The surface this binder covers combines a strand bearing tryptophan and proline, a helix with exposed hydrophobic side chains, and loops rich in aspartate or arginine. It belongs to a bacterial DUF4031 domain-containing protein, and a 79-residue minibinder meets it mainly with three strands and a helix.

Target sequence: MAVLIDPPRWPAWGTVFAHLVSDVSLDELHAFASANGVPRAAFDLDHYDVPERLYDALVAAGAEPVRETELIRRLIASGLRVRAVDRR

Starting binder: SERELRRALAEAIREAAREKGINLSDRTVRRIVRRAIERIKREGDVDYGFVLARDDDGREILVEWYLVDGEIEVWIKRR

The two are predicted to dock like this:
Amino acid sequence: MAVLIDPPRWPAWGTVFAHLVSDVSLDELHAFASANGVPRAAFDLDHYDVPERLYDALVAAGAEPVRETELIRRLIASGLRVRAVDRR
Amino acid sequence: SERELRRALAEAIREAAREKGINLSDRTVRRIVRRAIERIKREGDVDYGFVLARDDDGREILVEWYLVDGEIEVWIKRR
Repeated sequence: MAVLIDPPRWPAWGTVFAHLVSDVSLDELHAFASANGVPRAAFDLDHYDVPERLYDALVAAGAEPVRETELIRRLIASGLRVRAVDRR
Repeated sequence: SERELRRALAEAIREAAREKGINLSDRTVRRIVRRAIERIKREGDVDYGFVLARDDDGREILVEWYLVDGEIEVWIKRR
């Protein structure tokens, strides 16, 4: 059971953002986000967008730091990645 | 090849836009792809990147791409 975070790199609103995901369940992700002050409004289908100022606190709370591509690889492998494509 | 990368990136961008209800014409998609390819060539390390763009409603968006295990994943954010 792991919540994962990548480096804060993408720019918005005067800061940079990271992605926060679970590789187990959205319930785990929502519970972790709620417990650590990440607003539900930051949720985007399969991940949260978190600002750089929260990064250290989220890691201290148990989020596992990973590279961007490892984060998405684990999200896909868990089956939680949301895609619009109907494969049929 | 670069042609395959351009095609795969365009397809992923259209899929992500449909997920979000973001209005992207073919011309806008091609422009975003061109800019992504230019960044990839300039930086030489391309397993993750992003570009800033505007959708066809004039709203700012950020397009992120990932190259993972020979496939492309895209997220689009409204700013």

All structures and binding changes here are computed by a model rather than measured. Each step makes replacements in the template, meaning the best design so far. Target residues are labelled as such, and all others are the binder's.

Step 1. E19 lies against target R83 and A84, L62 against target W10 and P11, and E64 against target W10 and H19. For binding, is the E19→Q, L62→F, E64→Q variant an upgrade or a downgrade?

Prediction: A downgrade. Q19 moves its backbone hydrogen bond from target A84 to V82, F62 adds target A12, and Q64 keeps the same partners. The contacts offer no clear explanation, though losing negative charge near an arginine-rich surface may matter.

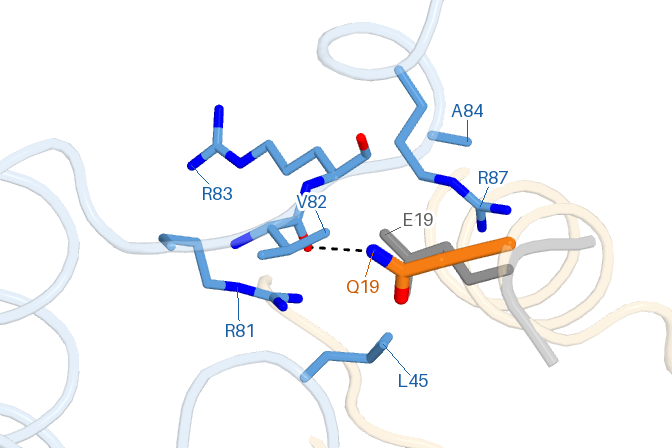
E19→Q near target V82, R83 and A84, with the old side chain gray, the new one orange and target residues blue. Here and below, any dashes link polar atoms that lie close in one sampled model; the discussion ignores those that don't recur across predictions.

Step 2. D47 forms a salt bridge with target R67, E64 hydrogen-bonds to target H19, and W75 nestles among target H19, H47, I72, L75 and R81. Is binding preserved with D47→Y, E64→M and W75→Y?

Prediction: No, it's greatly reduced. The model cannot place this variant reliably, so there are no new contacts to read. Removing two acids while shrinking a central ring may disturb too much at once.

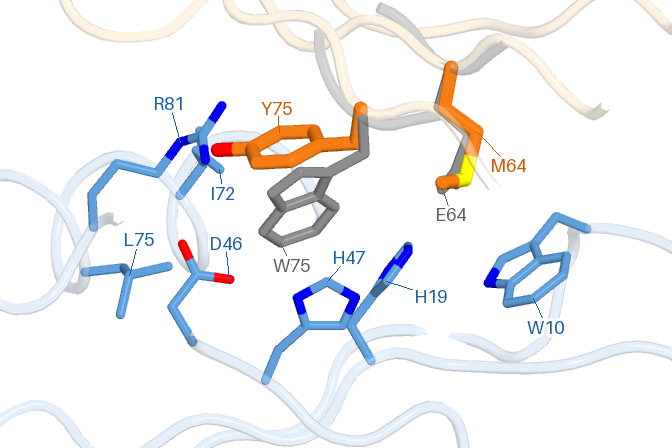
W75→Y and E64→M, laid onto the template's pose, near target W10, H19, H47 and I72.

Step 3. Y66, on the second strand, rests on target E68 and I72, while the terminal R79 hydrogen-bonds to the backbone of target P11. Consider Y66→F with R79→M. Do they raise, lower or preserve binding?

Prediction: They raise it, and both enter the template. F66 keeps the same neighbors, M79 settles on target A12, and Y48 reaches target H19. Less polar side chains may be easier to bury here, though either replacement could be responsible.

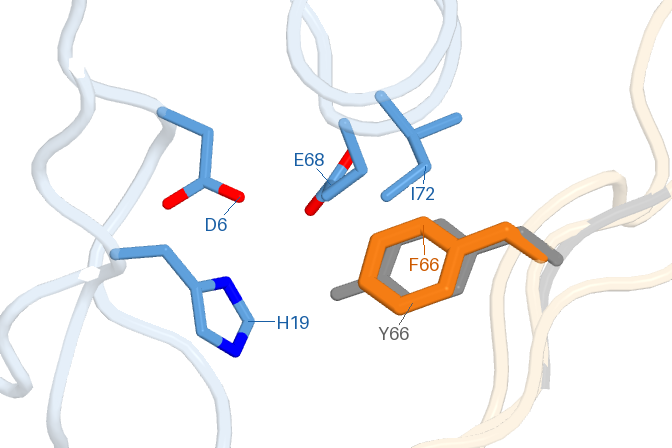
Y66→F beside target H19, E68 and I72.

Step 4. D47 touches target T69, F66 meets target E68 and I72, and W75 fills the site around target H19 and H47. True or false: D47→T, F66→W and W75→S would cost some binding.

Prediction: True, and the loss is large. T47 only grazes target T69, W66 keeps the existing contacts, and S75 offers just a hydrogen bond to target R81. The space vacated by W75 is a likely contributor.

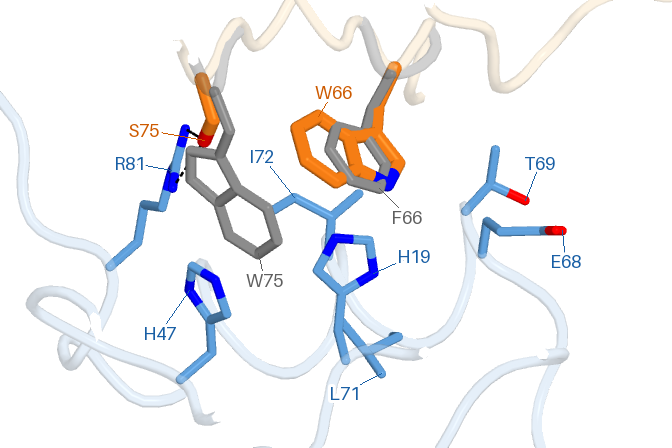
W75→S and F66→W among target H19, H47, E68, I72 and R81.

Step 5. V74, on the third strand, makes only glancing contact with target R81. Is V74→I an upgrade or a downgrade for binding?

Prediction: Neither; a sideways move, so the template keeps valine. I74 is just as peripheral, and its extra carbon probably finds little of the target to engage.

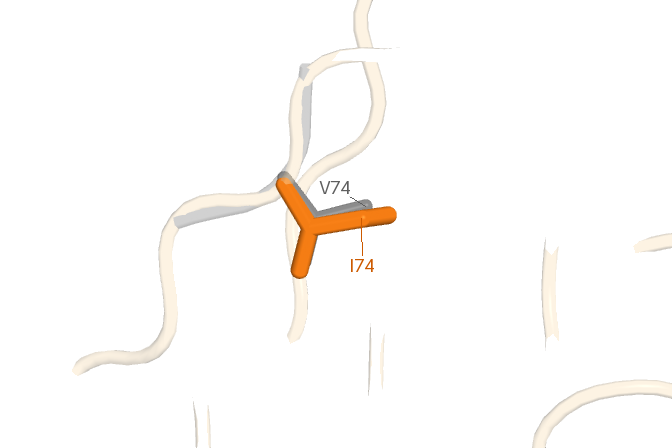
V74→I, with no target residue close enough to draw.

Step 6. F66 sits against target E68 and I72, and W75 by target H19 and H47. K77 touches target W10, pairs with target D44 and D49, and hydrogen-bonds to target H47. Does binding survive F66→Y, W75→S and K77→H intact?

Prediction: No, it's reduced. Y66 keeps its neighbors, but S75 holds only a hydrogen bond to target R81, and H77 retains only target W10. Histidine, shorter and mostly neutral, is probably a poor substitute between two acids, and the tryptophan's packing is gone too.

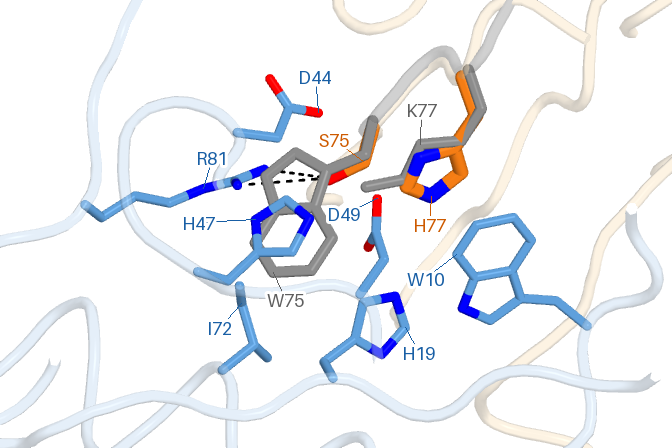
K77→H and W75→S near target W10, D44, H47 and D49.

Step 7. L62 covers target W10 and P11, V68 leans on target T69, I72 and R73, and I76 brushes target D44. Consider L62→K, V68→R and I76→V. Does binding rise, fall or hold?

Prediction: It falls sharply. K62 keeps only target W10, R68 keeps only target R73, and V76 has no lasting contact. D69 also loses its salt bridge to target R73. Positive charges likely suit these hydrophobic spots poorly, especially beside an arginine.

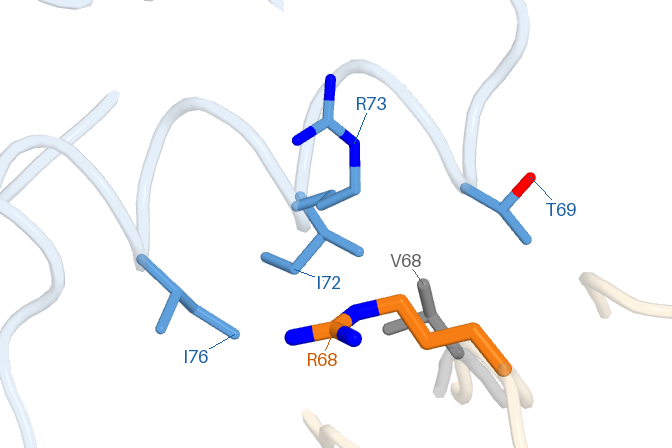
V68→R facing target T69, I72 and R73.

Step 8. Along the second strand, L62 meets target W10 and P11, E64 meets target W10 and H19, and F66 meets target E68 and I72. True or false: L62→A, E64→P and F66→Y would weaken binding.

Prediction: True, it weakens. Y66 holds its contacts, but A62 and P64 hardly reach the target, and K77 loses its salt bridge to target D44. Proline lacks a backbone NH, so it may also distort the strand.

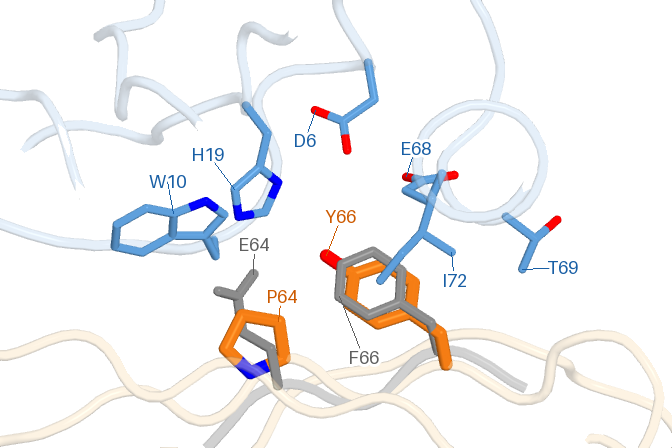
F66→Y and E64→P near target W10, H19, E68 and I72.

Step 9. Y48, on the first strand, presses against target H19 and E68. For binding, is Y48→A an upgrade or a downgrade?

Prediction: An upgrade, and alanine joins the template. A48 itself only skims the target, but F66 gains target W10, W75 gains target L71, and K77 shifts from target W10 to W13. Removing the bulky ring may let the rest of the sheet seat better.

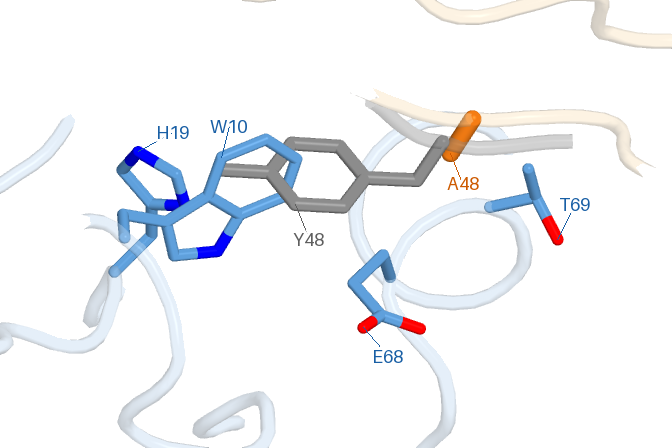
Y48→A beside target W10, H19, E68 and T69.

Step 10. D47, in a loop, pairs with target R67 and touches target T69, while L62 now covers target W10, P11 and F17. Is binding preserved with D47→E and L62→K?

Prediction: No, it drops. E47 hydrogen-bonds to target T69 but lacks the salt bridge, and K62 trades hydrophobic packing for a hydrogen bond to the backbone of target P11. The new bonds apparently fail to repay those losses.

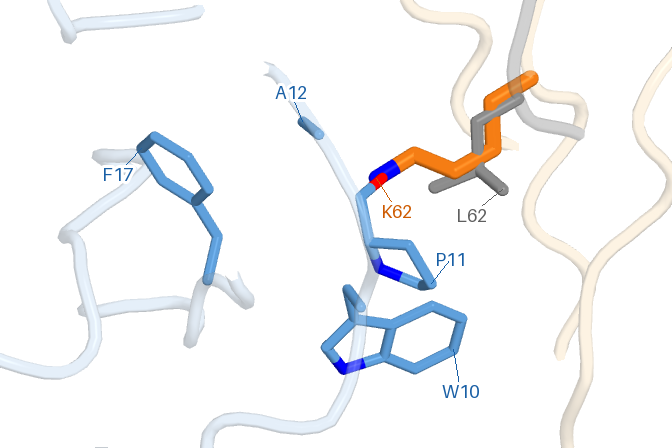
L62→K near target W10, P11 and F17.

Step 11. E15, on the first helix, lies at the fringe of target R83, A84 and V85. Consider E15→D. Does it raise, lower or preserve binding?

Prediction: It roughly preserves it, and the template is unchanged. D15 rests against target A84. With the charge retained, this small adjustment seems to matter little by itself.

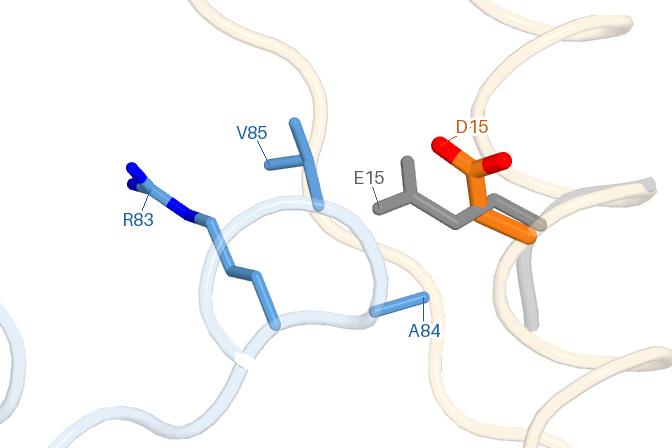
E15→D alongside target R83, A84 and V85.

Step 12. A48 skims target W10, E68 and T69, and L52 grazes target P11. E73 touches target I72 and I76 and forms salt bridges with target R81 and R83. True or false: A48→Y, L52→E and E73→W would cost some binding.

Prediction: True, some is lost. Y48 returns to target H19 and E68, E52 stays marginal, and W73 lies on target I76, R81 and R83. F66 and W75 lose the contacts gained in step 9, which points to the restored tyrosine as a possible cause.

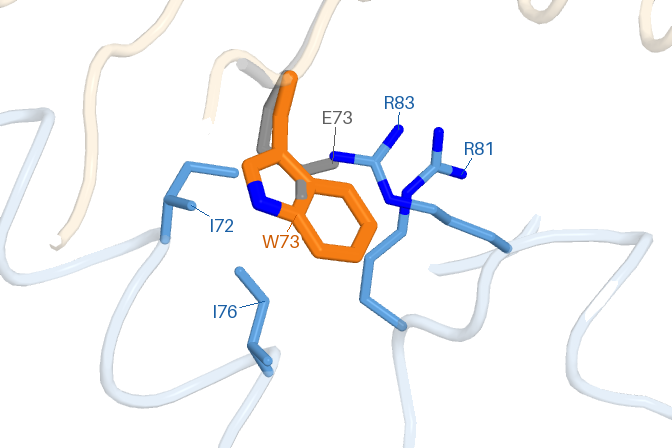
E73→W among target I72, I76, R81 and R83.

Step 13. E15 borders target R83, A84 and V85, K20 pairs with target D44, and V68 contacts target T69, I72 and R73. Are E15→D, K20→Y and V68→I together an upgrade or a downgrade?

Prediction: A downgrade. D15 scarcely meets target A84, and I68 keeps valine's partners. Y20 still touches and hydrogen-bonds to target D44, but the charge pairing is gone, which may account for the decline.

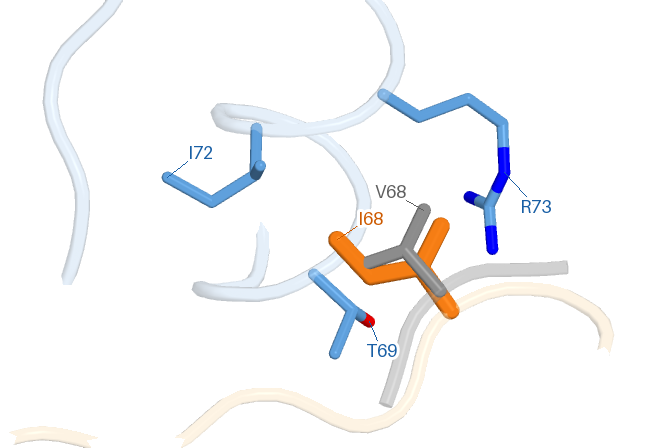
V68→I against target T69, I72 and R73.

Step 14. E64 lies against target W10 and hydrogen-bonds to target H19. Is binding preserved in the E64→N variant?

Prediction: No, it's reduced. N64 keeps both interactions, yet F66 loses target W10, and K77 and R78 lose target W13. Glutamate's reach or charge may help align the sheet, so keeping the same partners need not make two residues equivalent.

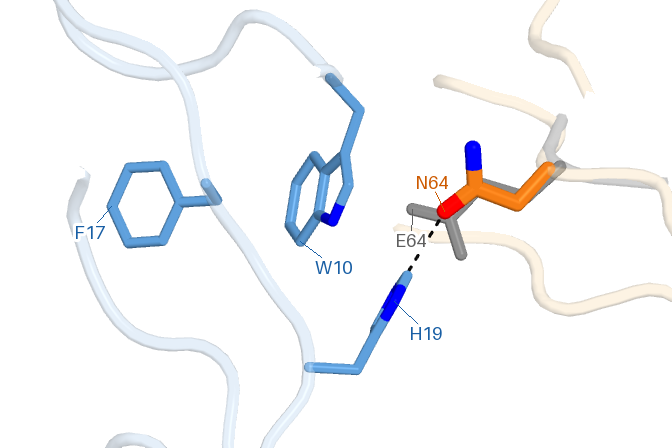
E64→N beside target W10, F17 and H19.

Step 15. F66 touches target W10, E68 and I72, E73 pairs with target R81 and R83, and W75 reaches from target H19 and H47 to the target helix. Consider F66→Y, E73→Y and W75→S. Does binding rise, fall or hold?

Prediction: It falls. Y66 keeps its partners, Y73 lies on target I72, I76 and R81 without the salt bridges, and S75 makes no consistent contact. The missing tryptophan is again a plausible cause.

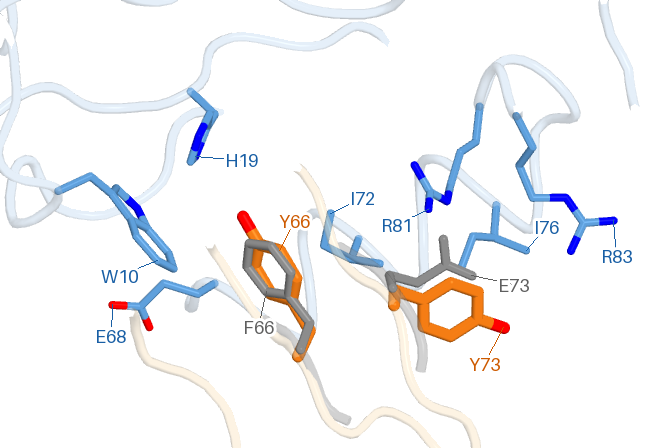
E73→Y and F66→Y near target W10, E68, I72, I76 and R81.

Step 16. K20 pairs with target D44, V68 rests on target T69, I72 and R73, and M79 on target A12. True or false: K20→T, V68→I and M79→F would sacrifice some binding.

Prediction: True, a great deal of it. I68 and F79 keep their predecessors' contacts, while T20 loses touch with the target. Losing the salt bridge may hurt, as in step 13, but both variants also carry I68, so the effects cannot be separated.

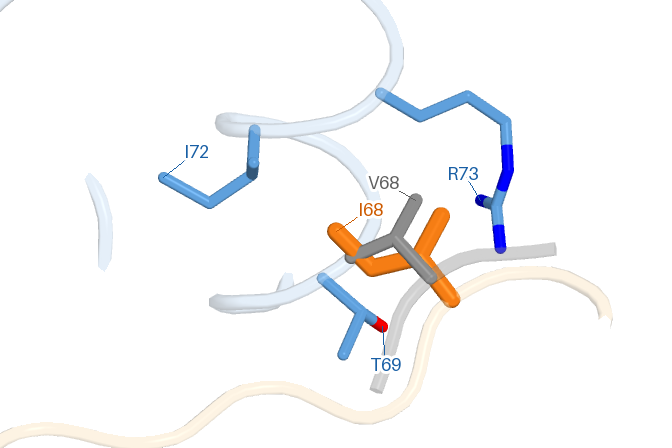
V68→I next to target T69, I72 and R73.

Step 17. E15 brushes target R83, A84 and V85, E73 touches target I72 and I76 and pairs with target R81 and R83, and V74 grazes target R81. Is the E15→D, E73→W, V74→A variant an upgrade or a downgrade?

Prediction: An upgrade, and all three enter the template. D15 hydrogen-bonds to the backbone of target A84 and V85, W73 spreads across target I72, I76, R81, V82 and R83, and the A74 backbone bonds to target R81. E19 and E71 take over the salt bridges to target R81 and R83, respectively. The combination probably benefits from adding packing while keeping both arginines paired.

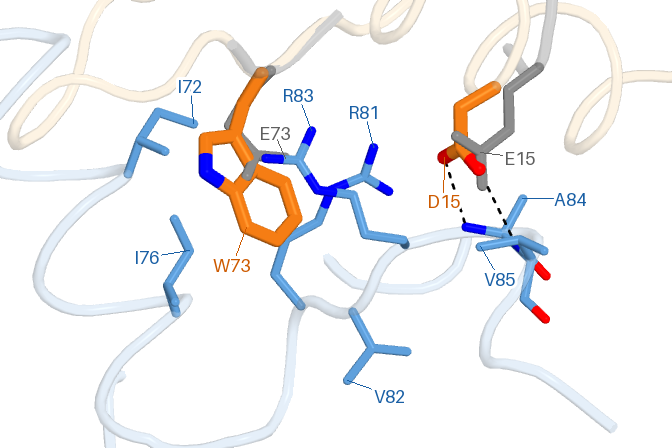
E73→W and E15→D near target I72, I76, R81, R83, A84 and V85.

The best design carries E15→D, Y48→A, Y66→F, E73→W, V74→A and R79→M. It is predicted to bind far better than the starting binder, with a confidently modelled interface.

Final sequence: SERELRRALAEAIRDAAREKGINLSDRTVRRIVRRAIERIKREGDVDAGFVLARDDDGREILVEWFLVDGEIWAWIKRM

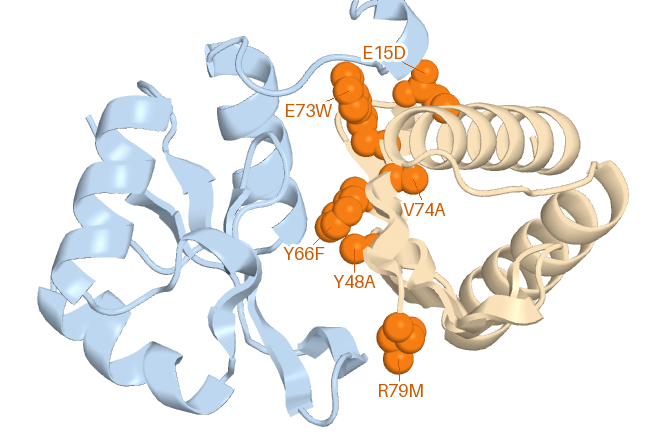
The whole final complex, with the target pale blue, the binder pale orange and side chains that differ from the start as orange spheres.

The predictions favor a largely hydrophobic sheet face: F50 and L62 over target W10 and P11, F66 and V68 along the target helix, and W75 beside target H19 and H47. Alanine beats tyrosine at position 48, and glutamate beats asparagine at 64, each shown by a lone replacement. W73 is favored in the company of D15 and A74, though not with Y48 and E52.

Around that face, the favored designs match charges, with K20 and K77 toward the target's aspartates and acids at 19, 47, 69 and 71 toward its arginines. The predictions argue against shrinking W75, putting positive charge at 62 or 68, placing proline in the second strand, or giving up either of those lysines, although each of these warnings rests on replacements made in combination.